Scientist: The target is 2-oxoglutarate ferredoxin oxidoreductase subunit delta, from bacteria.
Target: MAKVSILEKYCKSCGLCIDVCPKKLLEIGDKSNQKGYFTVICKDQDKCTGCALCGMVCPDVAIEVYK
Starting antibody, heavy chain (HC) and light chain (LC): VH: QVQLVQSGAEVKKPGSSVKVSCKASGGSSSNLVISWVRQAPGQGLEWMGRILPSFGVANYAQKFQGRVTITADESTSTAYMELSSLRSEDTAVYYCASDDIRQHPKFLPLGIWGQGTMVTVSS VL: DIQMTQSPSSLSASVGDRVTITCRASQGIRNFLAWYQQKPGKAPKLLIYDASNLLTGVPSRFSGSGSGTDFTFTISSLQPEDIATYYCQQSYKRPLTFGGGTKVEIK

Co-folded model of the target and the binder:
Amino acid sequence: MAKVSILEKYCKSCGLCIDVCPKKLLEIGDKSNQKGYFTVICKDQDKCTGCALCGMVCPDVAIEVYK
Amino acid sequence: QVQLVQSGAEVKKPGSSVKVSCKASGGSSSNLVISWVRQAPGQGLEWMGRILPSFGVANYAQKFQGRVTITADESTSTAYMELSSLRSEDTAVYYCASDDIRQHPKFLPLGIWGQGTMVTVSS
Amino acid sequence: DIQMTQSPSSLSASVGDRVTITCRASQGIRNFLAWYQQKPGKAPKLLIYDASNLLTGVPSRFSGSGSGTDFTFTISSLQPEDIATYYCQQSYKRPLTFGGGTKVEIK
């Protein structure tokens, strides 16, 4: 069972993780973190395959992937 | 400071393909996301797609899906845009543009631009 | 796709005038908007990102404001070197889309 976790305090809304997700599961969410960035959310955890491309691309190390 | 240098102008016949290069120099290219934007004579700007060179992942505007291929060669710090099945309305200046992913974290504004490559499609 | 409607398409003003350009998105784009300046024969130049943040080195007479669907770009005191076409661009959703441009001239 794969799971993607966004560490909201580190996310800076760059959207690169959205670009690389082969299942298109990530989007910019509606809530801001304390630094004013809209944070990324996963739309459907059940469809995540655990490929970790999103965690690998994130320049702020804001994404953890568990498989 | 990173600079984007593009290949020279091209004249092409309808139905053919064109491949424009965009070389990043003067700094690290591994943190760049390269977009391609075109501008027909006297017209506005049109985003075609972008590539994450370190990951080889490209995304395209639907209008160009199936005709455009964006690639990158990290060993030469060069991105390429190939447009096939050319028509006269593809006559435009083609720009590569980028930003450093660490400096502007939101959906990467285009802070660095190449000089442009004129592509003329005519019989 | 998100349509960006920019107005006016052109304007003519005197040196020292306050110039205002508007940009409207067909759906909400939060603050994911940039403004570019393009002089003839040159590539566009980024001036403002995140709707209101000036890029380092951009003169303070340039400013941006707005969120959601309605955005404004202002030159507080037009200078001769500001003759150019200005474009807004949303980066909220792919494809990234630009406004139609506003040509600014000195009368």
Everything said here about structure or binding comes from computation; no assay stands behind it. Residues are numbered straight along each chain. The starting antibody is the first working design. Does the mutant with HC phenylalanine 107 to histidine and LC arginine 30 to tyrosine retain less affinity for the target?

Colleague: No, it is predicted to retain about the same, so the working design stays. That design has no settled modelled pose, so there are no old contacts to compare. In the mutant, HC His107, in the third heavy loop (CDR-H3), rests on target Ser13. LC Tyr30, in the first light loop (CDR-L1), lies against target Asp30 and Phe38. An aromatic ring suits Phe38 but brings no charge to Asp30, which may limit its value.

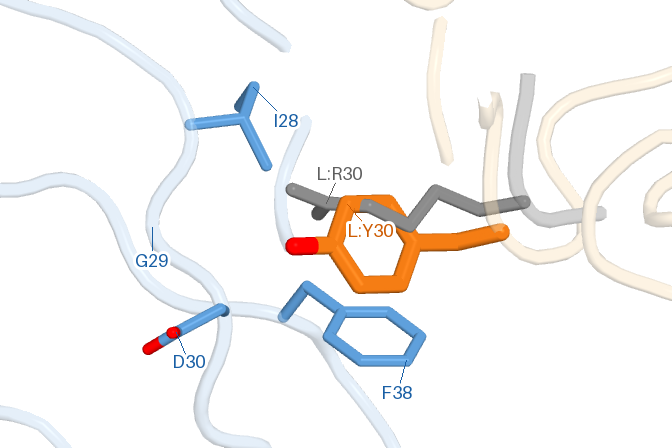
LC arginine 30 to tyrosine near target Asp30 and Phe38, with the old side chain gray, the new one orange and the target's residues blue. Each close-up shows one of several predicted models, with close polar atoms joined by dashes; the discussion ignores those that don't recur across predictions.

Scientist: If we swap in HC proline 105 to tryptophan and HC phenylalanine 107 to tyrosine, does the binder hold on any differently?

Colleague: Not really; the prediction is about the same, and the working design stays. Both replacements are in CDR-H3. Tyr107 settles on target Ser13, while Trp105 makes only slight contact with target Lys12 and Cys14. The large Trp ring seems to find little surface to cover.

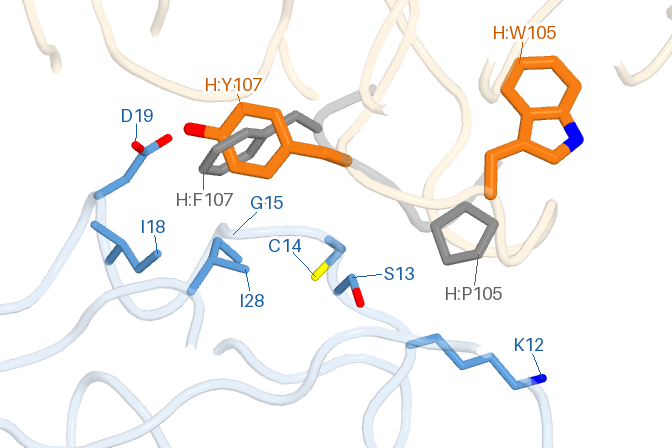
HC proline 105 to tryptophan and phenylalanine 107 to tyrosine, near target Lys12, Ser13 and Cys14.

Scientist: Is a triple mutant expected to increase affinity: HC phenylalanine 55 to tryptophan, LC arginine 30 to methionine and LC arginine 94 to alanine?

Colleague: No; a decrease is expected, and the working design stays. HC 55 is in the second heavy loop (CDR-H2) and LC 94 in the third light loop (CDR-L3). Neither design has a reliable pose, so contacts can't explain the drop. One possible reason is that the two light-chain replacements remove positive charges that could face acidic target residues.

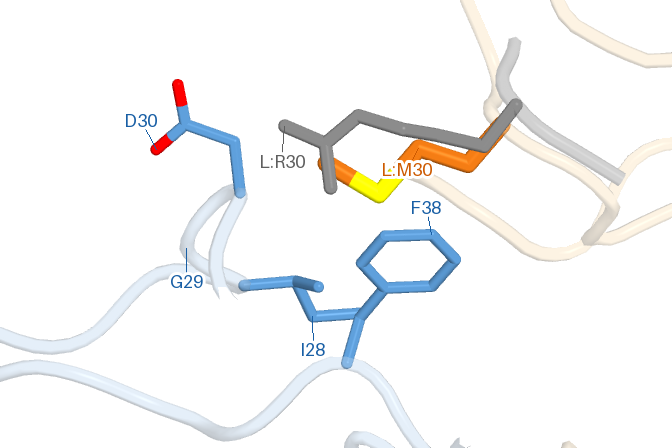
LC arginine 30 to methionine, drawn with target Ile28, Asp30 and Phe38.

Scientist: Would you be able to tell me whether HC phenylalanine 55 to tryptophan with HC phenylalanine 107 to leucine damages the interface?

Colleague: Binding likely holds, by the prediction, but with no gain to carry forward. Trp55 covers target Met56 and Val57, a sensible match of greasy surfaces. Leu107 packs against target Cys14, and its backbone hydrogen-bonds to the backbone of target Ser13. That bond doesn't depend on a particular side chain, which may be why quite different residues are tolerated at 107.

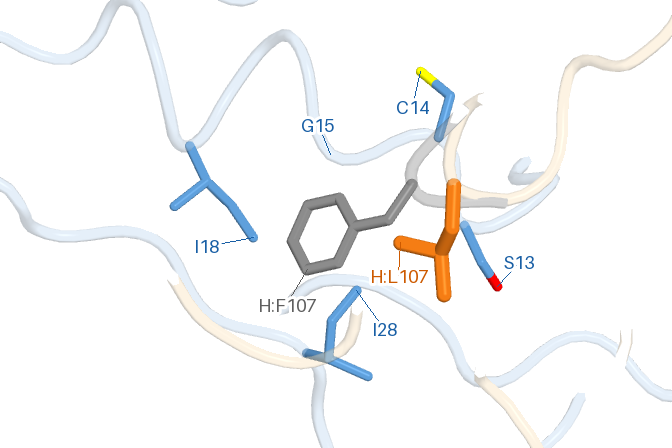
HC phenylalanine 107 to leucine, near target Ser13 and Cys14.

Scientist: Does the mutant with HC lysine 106 to serine and LC arginine 30 to lysine retain less affinity than the working design?

Colleague: No, it is predicted to hold more, and it becomes the working design. In CDR-H3, Ser106 sits against target Tyr37. In CDR-L1, Lys30 forms a salt bridge with target Asp30 and lies along Ile28 and Phe38. Opposite charges probably help there, though the two replacements came together and the gain can't be divided between them.

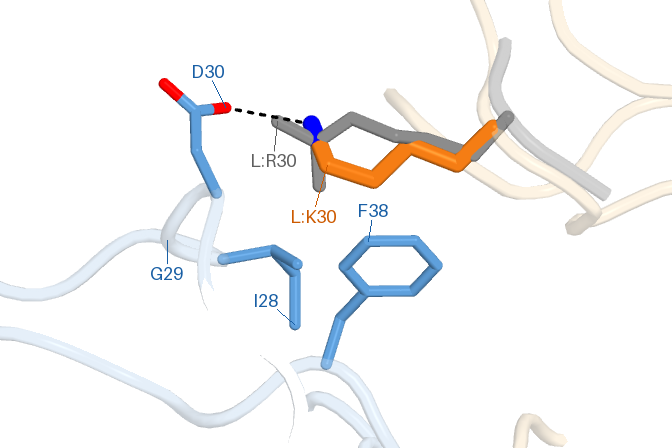
LC arginine 30 to lysine, near target Ile28, Asp30 and Phe38.

Scientist: If we swap in HC arginine 50 to methionine and HC valine 57 to threonine, does the binder hold on any differently?

Colleague: Yes, it loses hold badly in the prediction, so the working design stays. Both positions are in CDR-H2. Arg50 had a salt bridge with target Asp19, and Val57 packed on target Val20; the mutant has no dependable pose at all. Met can't answer Asp19's charge, which is a likely cause, but Thr57 changed too.

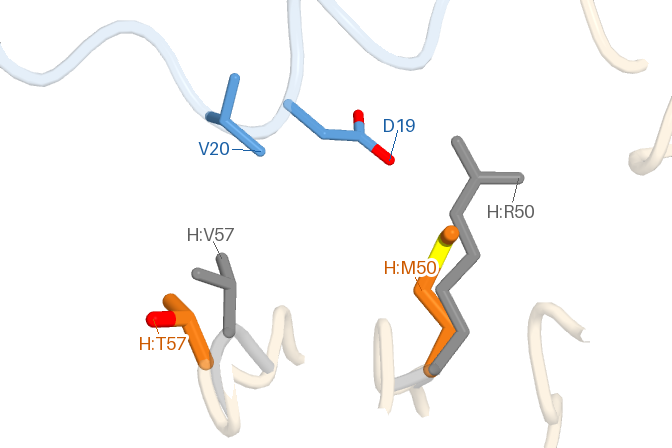
HC arginine 50 to methionine and valine 57 to threonine, laid onto the earlier design's pose beside target Asp19 and Val20.

Scientist: Is an increase expected from HC asparagine 31 to arginine, HC leucine 52 to threonine and HC serine 54 to leucine together?

Colleague: Yes, an increase is predicted, and this mutant becomes the working design. Asn31, in the first heavy loop (CDR-H1), had no lasting contact; the side chain of Arg31 hydrogen-bonds to the backbone of target Val57. In CDR-H2, residue 52 moves its packing from target Leu16 to Val20 as Leu becomes Thr. Position 54 has no lasting contact before or after. The new hydrogen bond may contribute, but nothing isolates it.

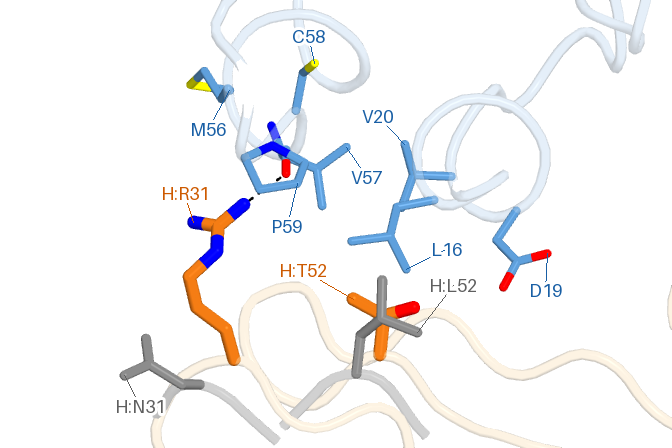
HC asparagine 31 to arginine and leucine 52 to threonine, near target Leu16, Val20 and Val57.

Scientist: Does a mutant with HC arginine 31 to tyrosine, HC phenylalanine 55 to leucine and HC serine 106 to glycine damage the interface?

Colleague: No, binding likely holds at about the same level, and the working design stays. Tyr31 loses the hydrogen bond to target Val57, and Gly106 only grazes Tyr37, where Ser106 had packed. Leu55 keeps target Leu53 and Met56 and adds Val20 and Val57, while HC Asn59 newly reaches Asp19. Gains and losses may simply offset each other.

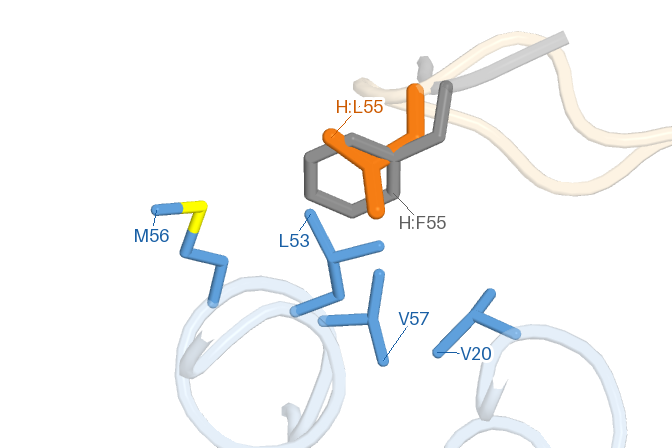
HC phenylalanine 55 to leucine, near target Val20, Leu53, Met56 and Val57.

Scientist: Does HC phenylalanine 55 to valine with HC phenylalanine 107 to serine retain less affinity?

Colleague: No, it is predicted to retain more, and it becomes the working design. Phe55 touched target Leu53 and Met56; Val55 packs on those plus Val20 and Val57, and HC Thr52 now reaches Val57. Ser107 gives up the backbone bond to Ser13 and only brushes Ser13 and Cys14. A smaller greasy side chain at 55 perhaps fits this patch more closely, though the pair was tested together.

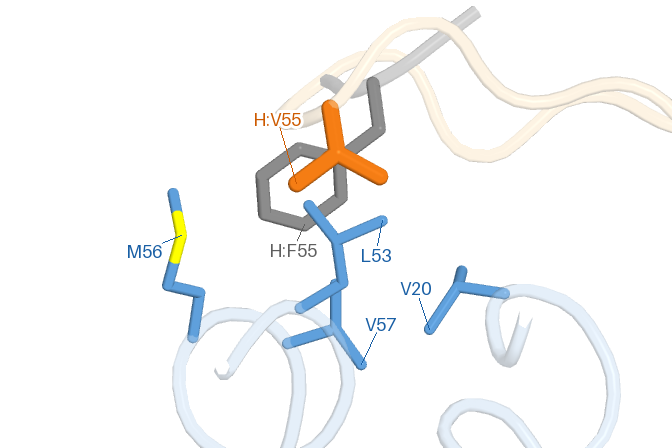
HC phenylalanine 55 to valine, near target Val20, Leu53, Met56 and Val57.

Scientist: With HC serine 29 to phenylalanine, HC valine 57 to isoleucine and HC proline 105 to tyrosine, does the binder hold on differently?

Colleague: Not really; the prediction is about the same, and the working design stays. Phe29, in CDR-H1, finds no lasting contact, as with Ser29. Ile57 still packs on target Val20, as expected from a similar greasy side chain. Pro105 had rested on target Lys12, whereas Tyr105 only grazes Cys14. HC Asn59 gains contact with Asp19.

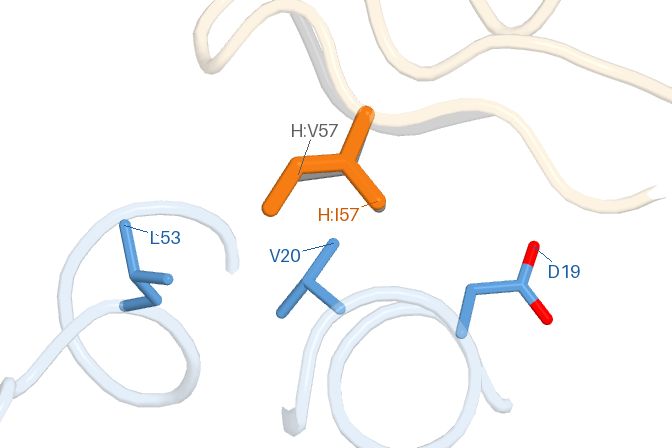
HC valine 57 to isoleucine, near target Asp19, Val20 and Leu53.

Scientist: Is HC arginine 31 to serine with HC arginine 50 to tryptophan expected to increase affinity?

Colleague: No; a large decrease is predicted, and the working design stays. Arg31 only lightly touched target Val57, Cys58 and Pro59, while Arg50 held its salt bridge with Asp19. The mutant has no trustworthy pose. Losing the charge at 50 is the likelier cause, since Tyr at 31 was tolerated earlier, but this pair doesn't prove it.

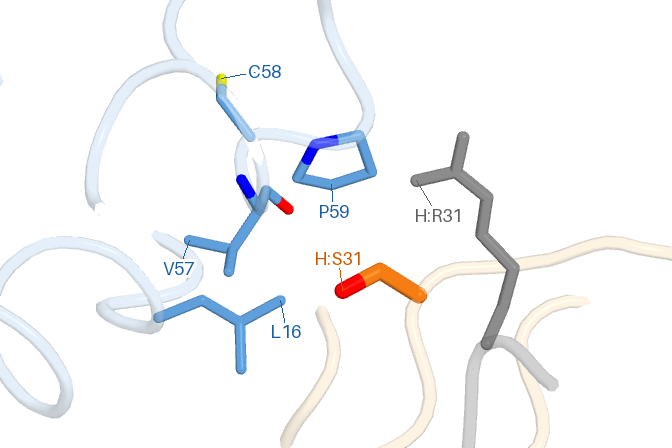
HC arginine 31 to serine, laid onto the earlier design's pose near target Val57, Cys58 and Pro59.

Scientist: Would HC arginine 50 to leucine, HC valine 57 to asparagine and HC serine 106 to alanine damage the interface?

Colleague: Yes, binding likely suffers greatly, according to the model, and the working design stays. The salt bridge to target Asp19, the packing on Val20 and the contact with Tyr37 all vanish along with a clear pose. An uncharged Leu50 and a polar Asn57 both look poorly matched to their surroundings; their shares can't be separated.

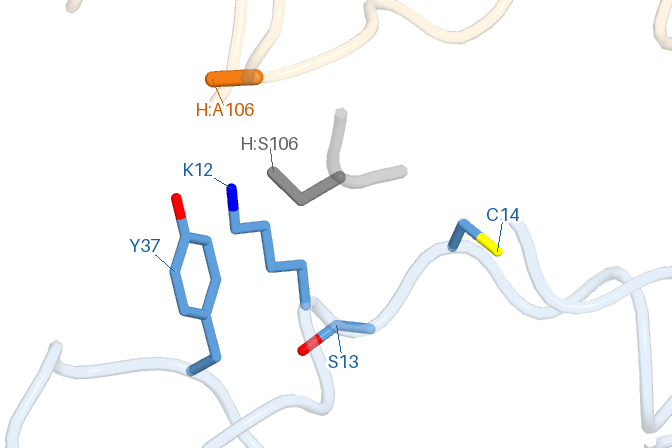
HC serine 106 to alanine, laid onto the earlier design's pose near target Lys12, Ser13 and Tyr37.

Scientist: Does the mutant with HC leucine 108 to asparagine, LC lysine 30 to tyrosine and LC tyrosine 92 to phenylalanine retain less affinity?

Colleague: Yes, it is predicted to retain less, so the working design stays. In CDR-H3, Leu108 packed on target Cys14 and Leu16, which Asn108 only grazes. LC Tyr30 keeps Phe38 but loses Ile28 and the salt bridge with Asp30. In CDR-L3, Phe92 still packs on Ile28, as Tyr92 did. The lost charge pair and the polar Asn are both plausible causes.

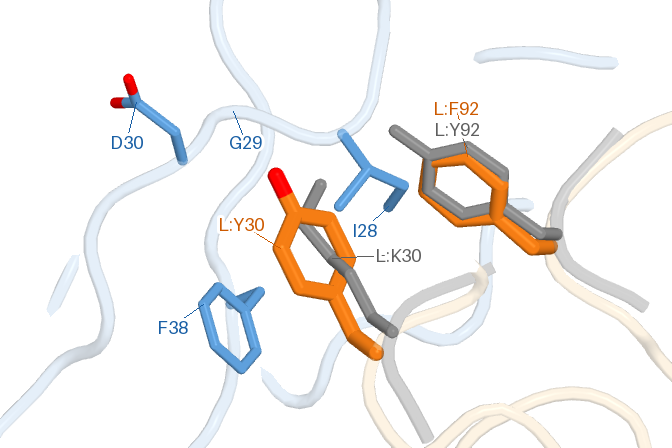
LC lysine 30 to tyrosine and tyrosine 92 to phenylalanine, near target Ile28, Asp30 and Phe38.

Scientist: If we swap in HC valine 33 to alanine, HC proline 105 to alanine and HC serine 107 to glycine, does the binder hold on differently?

Colleague: Yes, it is predicted to hold on better, and it becomes the working design. Yet several contacts thin out: Ala33, in CDR-H1, barely meets target Leu16, Ala105 sits lightly by Lys12 and Cys14, and HC Ser106 no longer packs on Tyr37. Against that, Gly107 has a backbone hydrogen bond to the backbone of Ser13. The contacts only partly explain the gain.

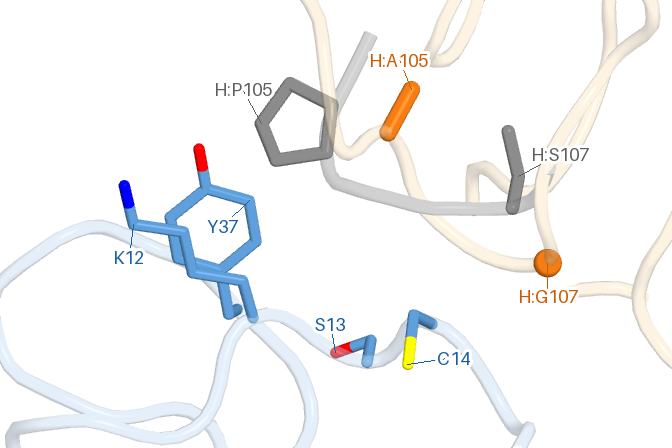
HC proline 105 to alanine and serine 107 to glycine, near target Lys12, Ser13 and Cys14.

Scientist: Is HC threonine 52 to glutamate with HC leucine 54 to phenylalanine expected to increase affinity?

Colleague: No; a large decrease is predicted, and the working design stays. Thr52 packed on target Leu16, Val20 and Val57, and Leu54 on Val57; the mutant has no firm pose. A negative charge among greasy residues, with Asp19 nearby, is a likely problem, though Phe54 may share the blame.

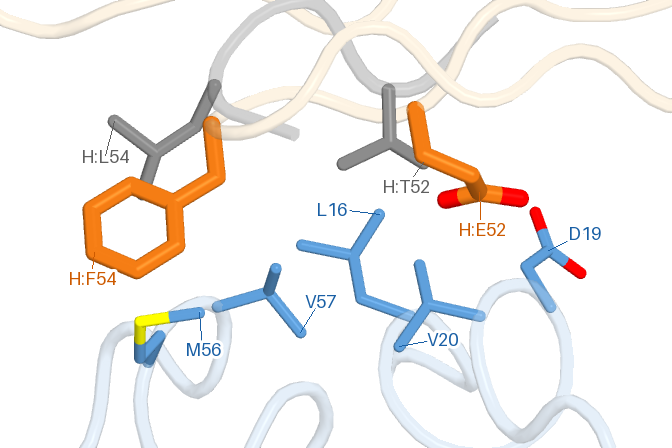
HC threonine 52 to glutamate and leucine 54 to phenylalanine, laid onto the earlier design's pose near target Leu16, Asp19, Val20 and Val57.

Scientist: Does HC asparagine 59 to aspartate with HC serine 106 to phenylalanine damage the interface?

Colleague: Yes, binding likely suffers in the prediction, and the working design stays. Asn59, in CDR-H2, lightly touched target Asp19; Asp59 puts a like charge beside it, despite a new salt bridge with Lys24. Phe106 gains packing on Ser13, Tyr37 and Phe38, and HC Val55 on Met56. Repulsion at Asp19 may outweigh those gains.

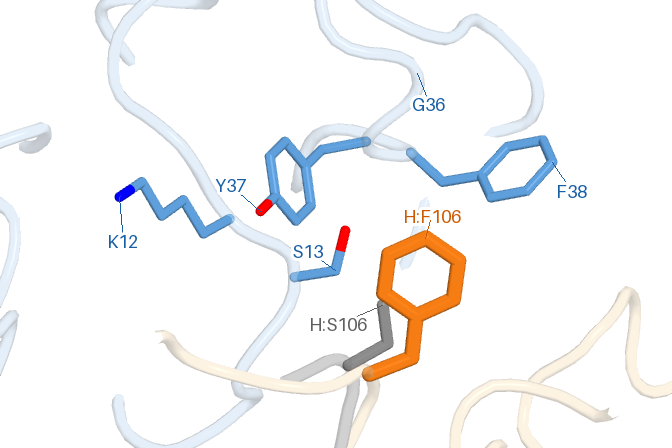
HC serine 106 to phenylalanine, near target Ser13, Tyr37 and Phe38.

Scientist: Does HC glycine 107 to valine with HC leucine 108 to glutamine retain less affinity?

Colleague: Yes, it is predicted to retain less, and the working design stays. Val107 packs on target Cys14 but loses the backbone bond to Ser13. Gln108 has no lasting contact where Leu108 covered Cys14 and Leu16. HC Val55 gains Met56, while LC Arg94 stops packing on Asp19. A polar side chain at 108 seems a poor replacement for a greasy one.

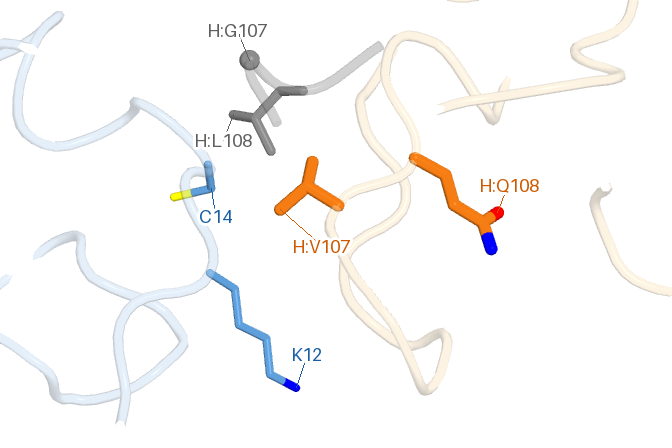
HC glycine 107 to valine and leucine 108 to glutamine, with the old binder laid onto the new pose, near target Lys12 and Cys14.

Scientist: If we swap in HC serine 106 to threonine and LC arginine 94 to tyrosine, does the binder hold on differently?

Colleague: Yes, it loses some hold in the prediction, and the working design stays. LC Arg94 had a salt bridge with target Asp19; Tyr94 still packs there but offers only a hydrogen bond. Thr106 packs on Ser13, and LC Phe32 loses its packing on Phe38. Swapping a charge pair for a neutral contact probably costs something.

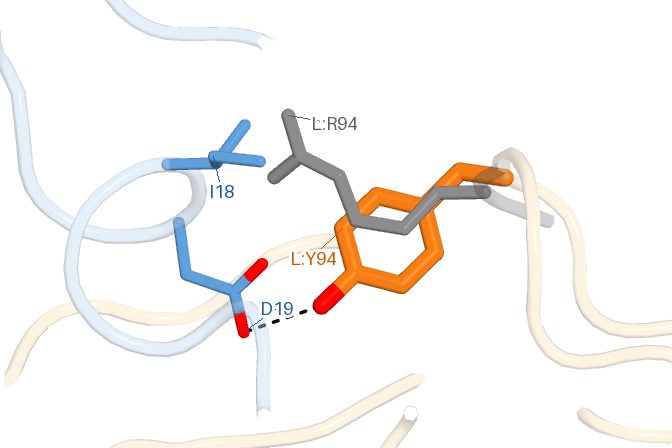
LC arginine 94 to tyrosine, near target Ile18 and Asp19.

Scientist: Which design finishes as the best?

Colleague: The mutant that brought in HC Ala33, Ala105 and Gly107, on top of the earlier gains. It is predicted to bind far better than the starting antibody, with a confident modelled interface.
Final design: VH: QVQLVQSGAEVKKPGSSVKVSCKASGGSSSRLAISWVRQAPGQGLEWMGRITPLVGVANYAQKFQGRVTITADESTSTAYMELSSLRSEDTAVYYCASDDIRQHASGLPLGIWGQGTMVTVSS VL: DIQMTQSPSSLSASVGDRVTITCRASQGIKNFLAWYQQKPGKAPKLLIYDASNLLTGVPSRFSGSGSGTDFTFTISSLQPEDIATYYCQQSYKRPLTFGGGTKVEIK

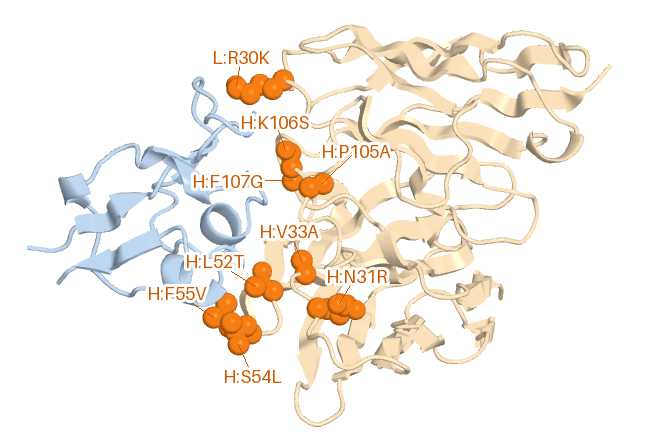
The whole final complex, with the target pale blue, the binder pale orange and the side chains that differ from the start as orange spheres.

Scientist: So what does this target want from a binder?

Colleague: The predictions favor positive charge facing its acidic residues. HC Arg50 and LC Arg94 both pair with target Asp19, and LC Lys30 pairs with Asp30. Every mutant that loses Arg50 does far worse, though always with another replacement alongside. Avoid adding negative charge near Asp19, as at HC 59 or 52.

Between those charges, the target wants compact, mostly greasy side chains. HC Val55 covers Val20, Leu53 and Val57; HC Val57 sits on Val20, where Ile also serves but Thr and Asn appear only in mutants that fail badly. HC Thr52 and Leu54 fit beside Val57, and HC Leu108 covers Cys14 and Leu16, where polar replacements coincide with losses. On the light chain, Phe32 and Tyr92 lie over Ile28, with Phe32 also reaching Ser13 and Phe38.

In CDR-H3, small residues at 105 and 107 are favored, with Gly107 leaving its backbone to bond with Ser13. Bulk at 105 or 106 brings no predicted gain, even when it adds contacts. Since most replacements came in groups, the individual lessons remain inferences.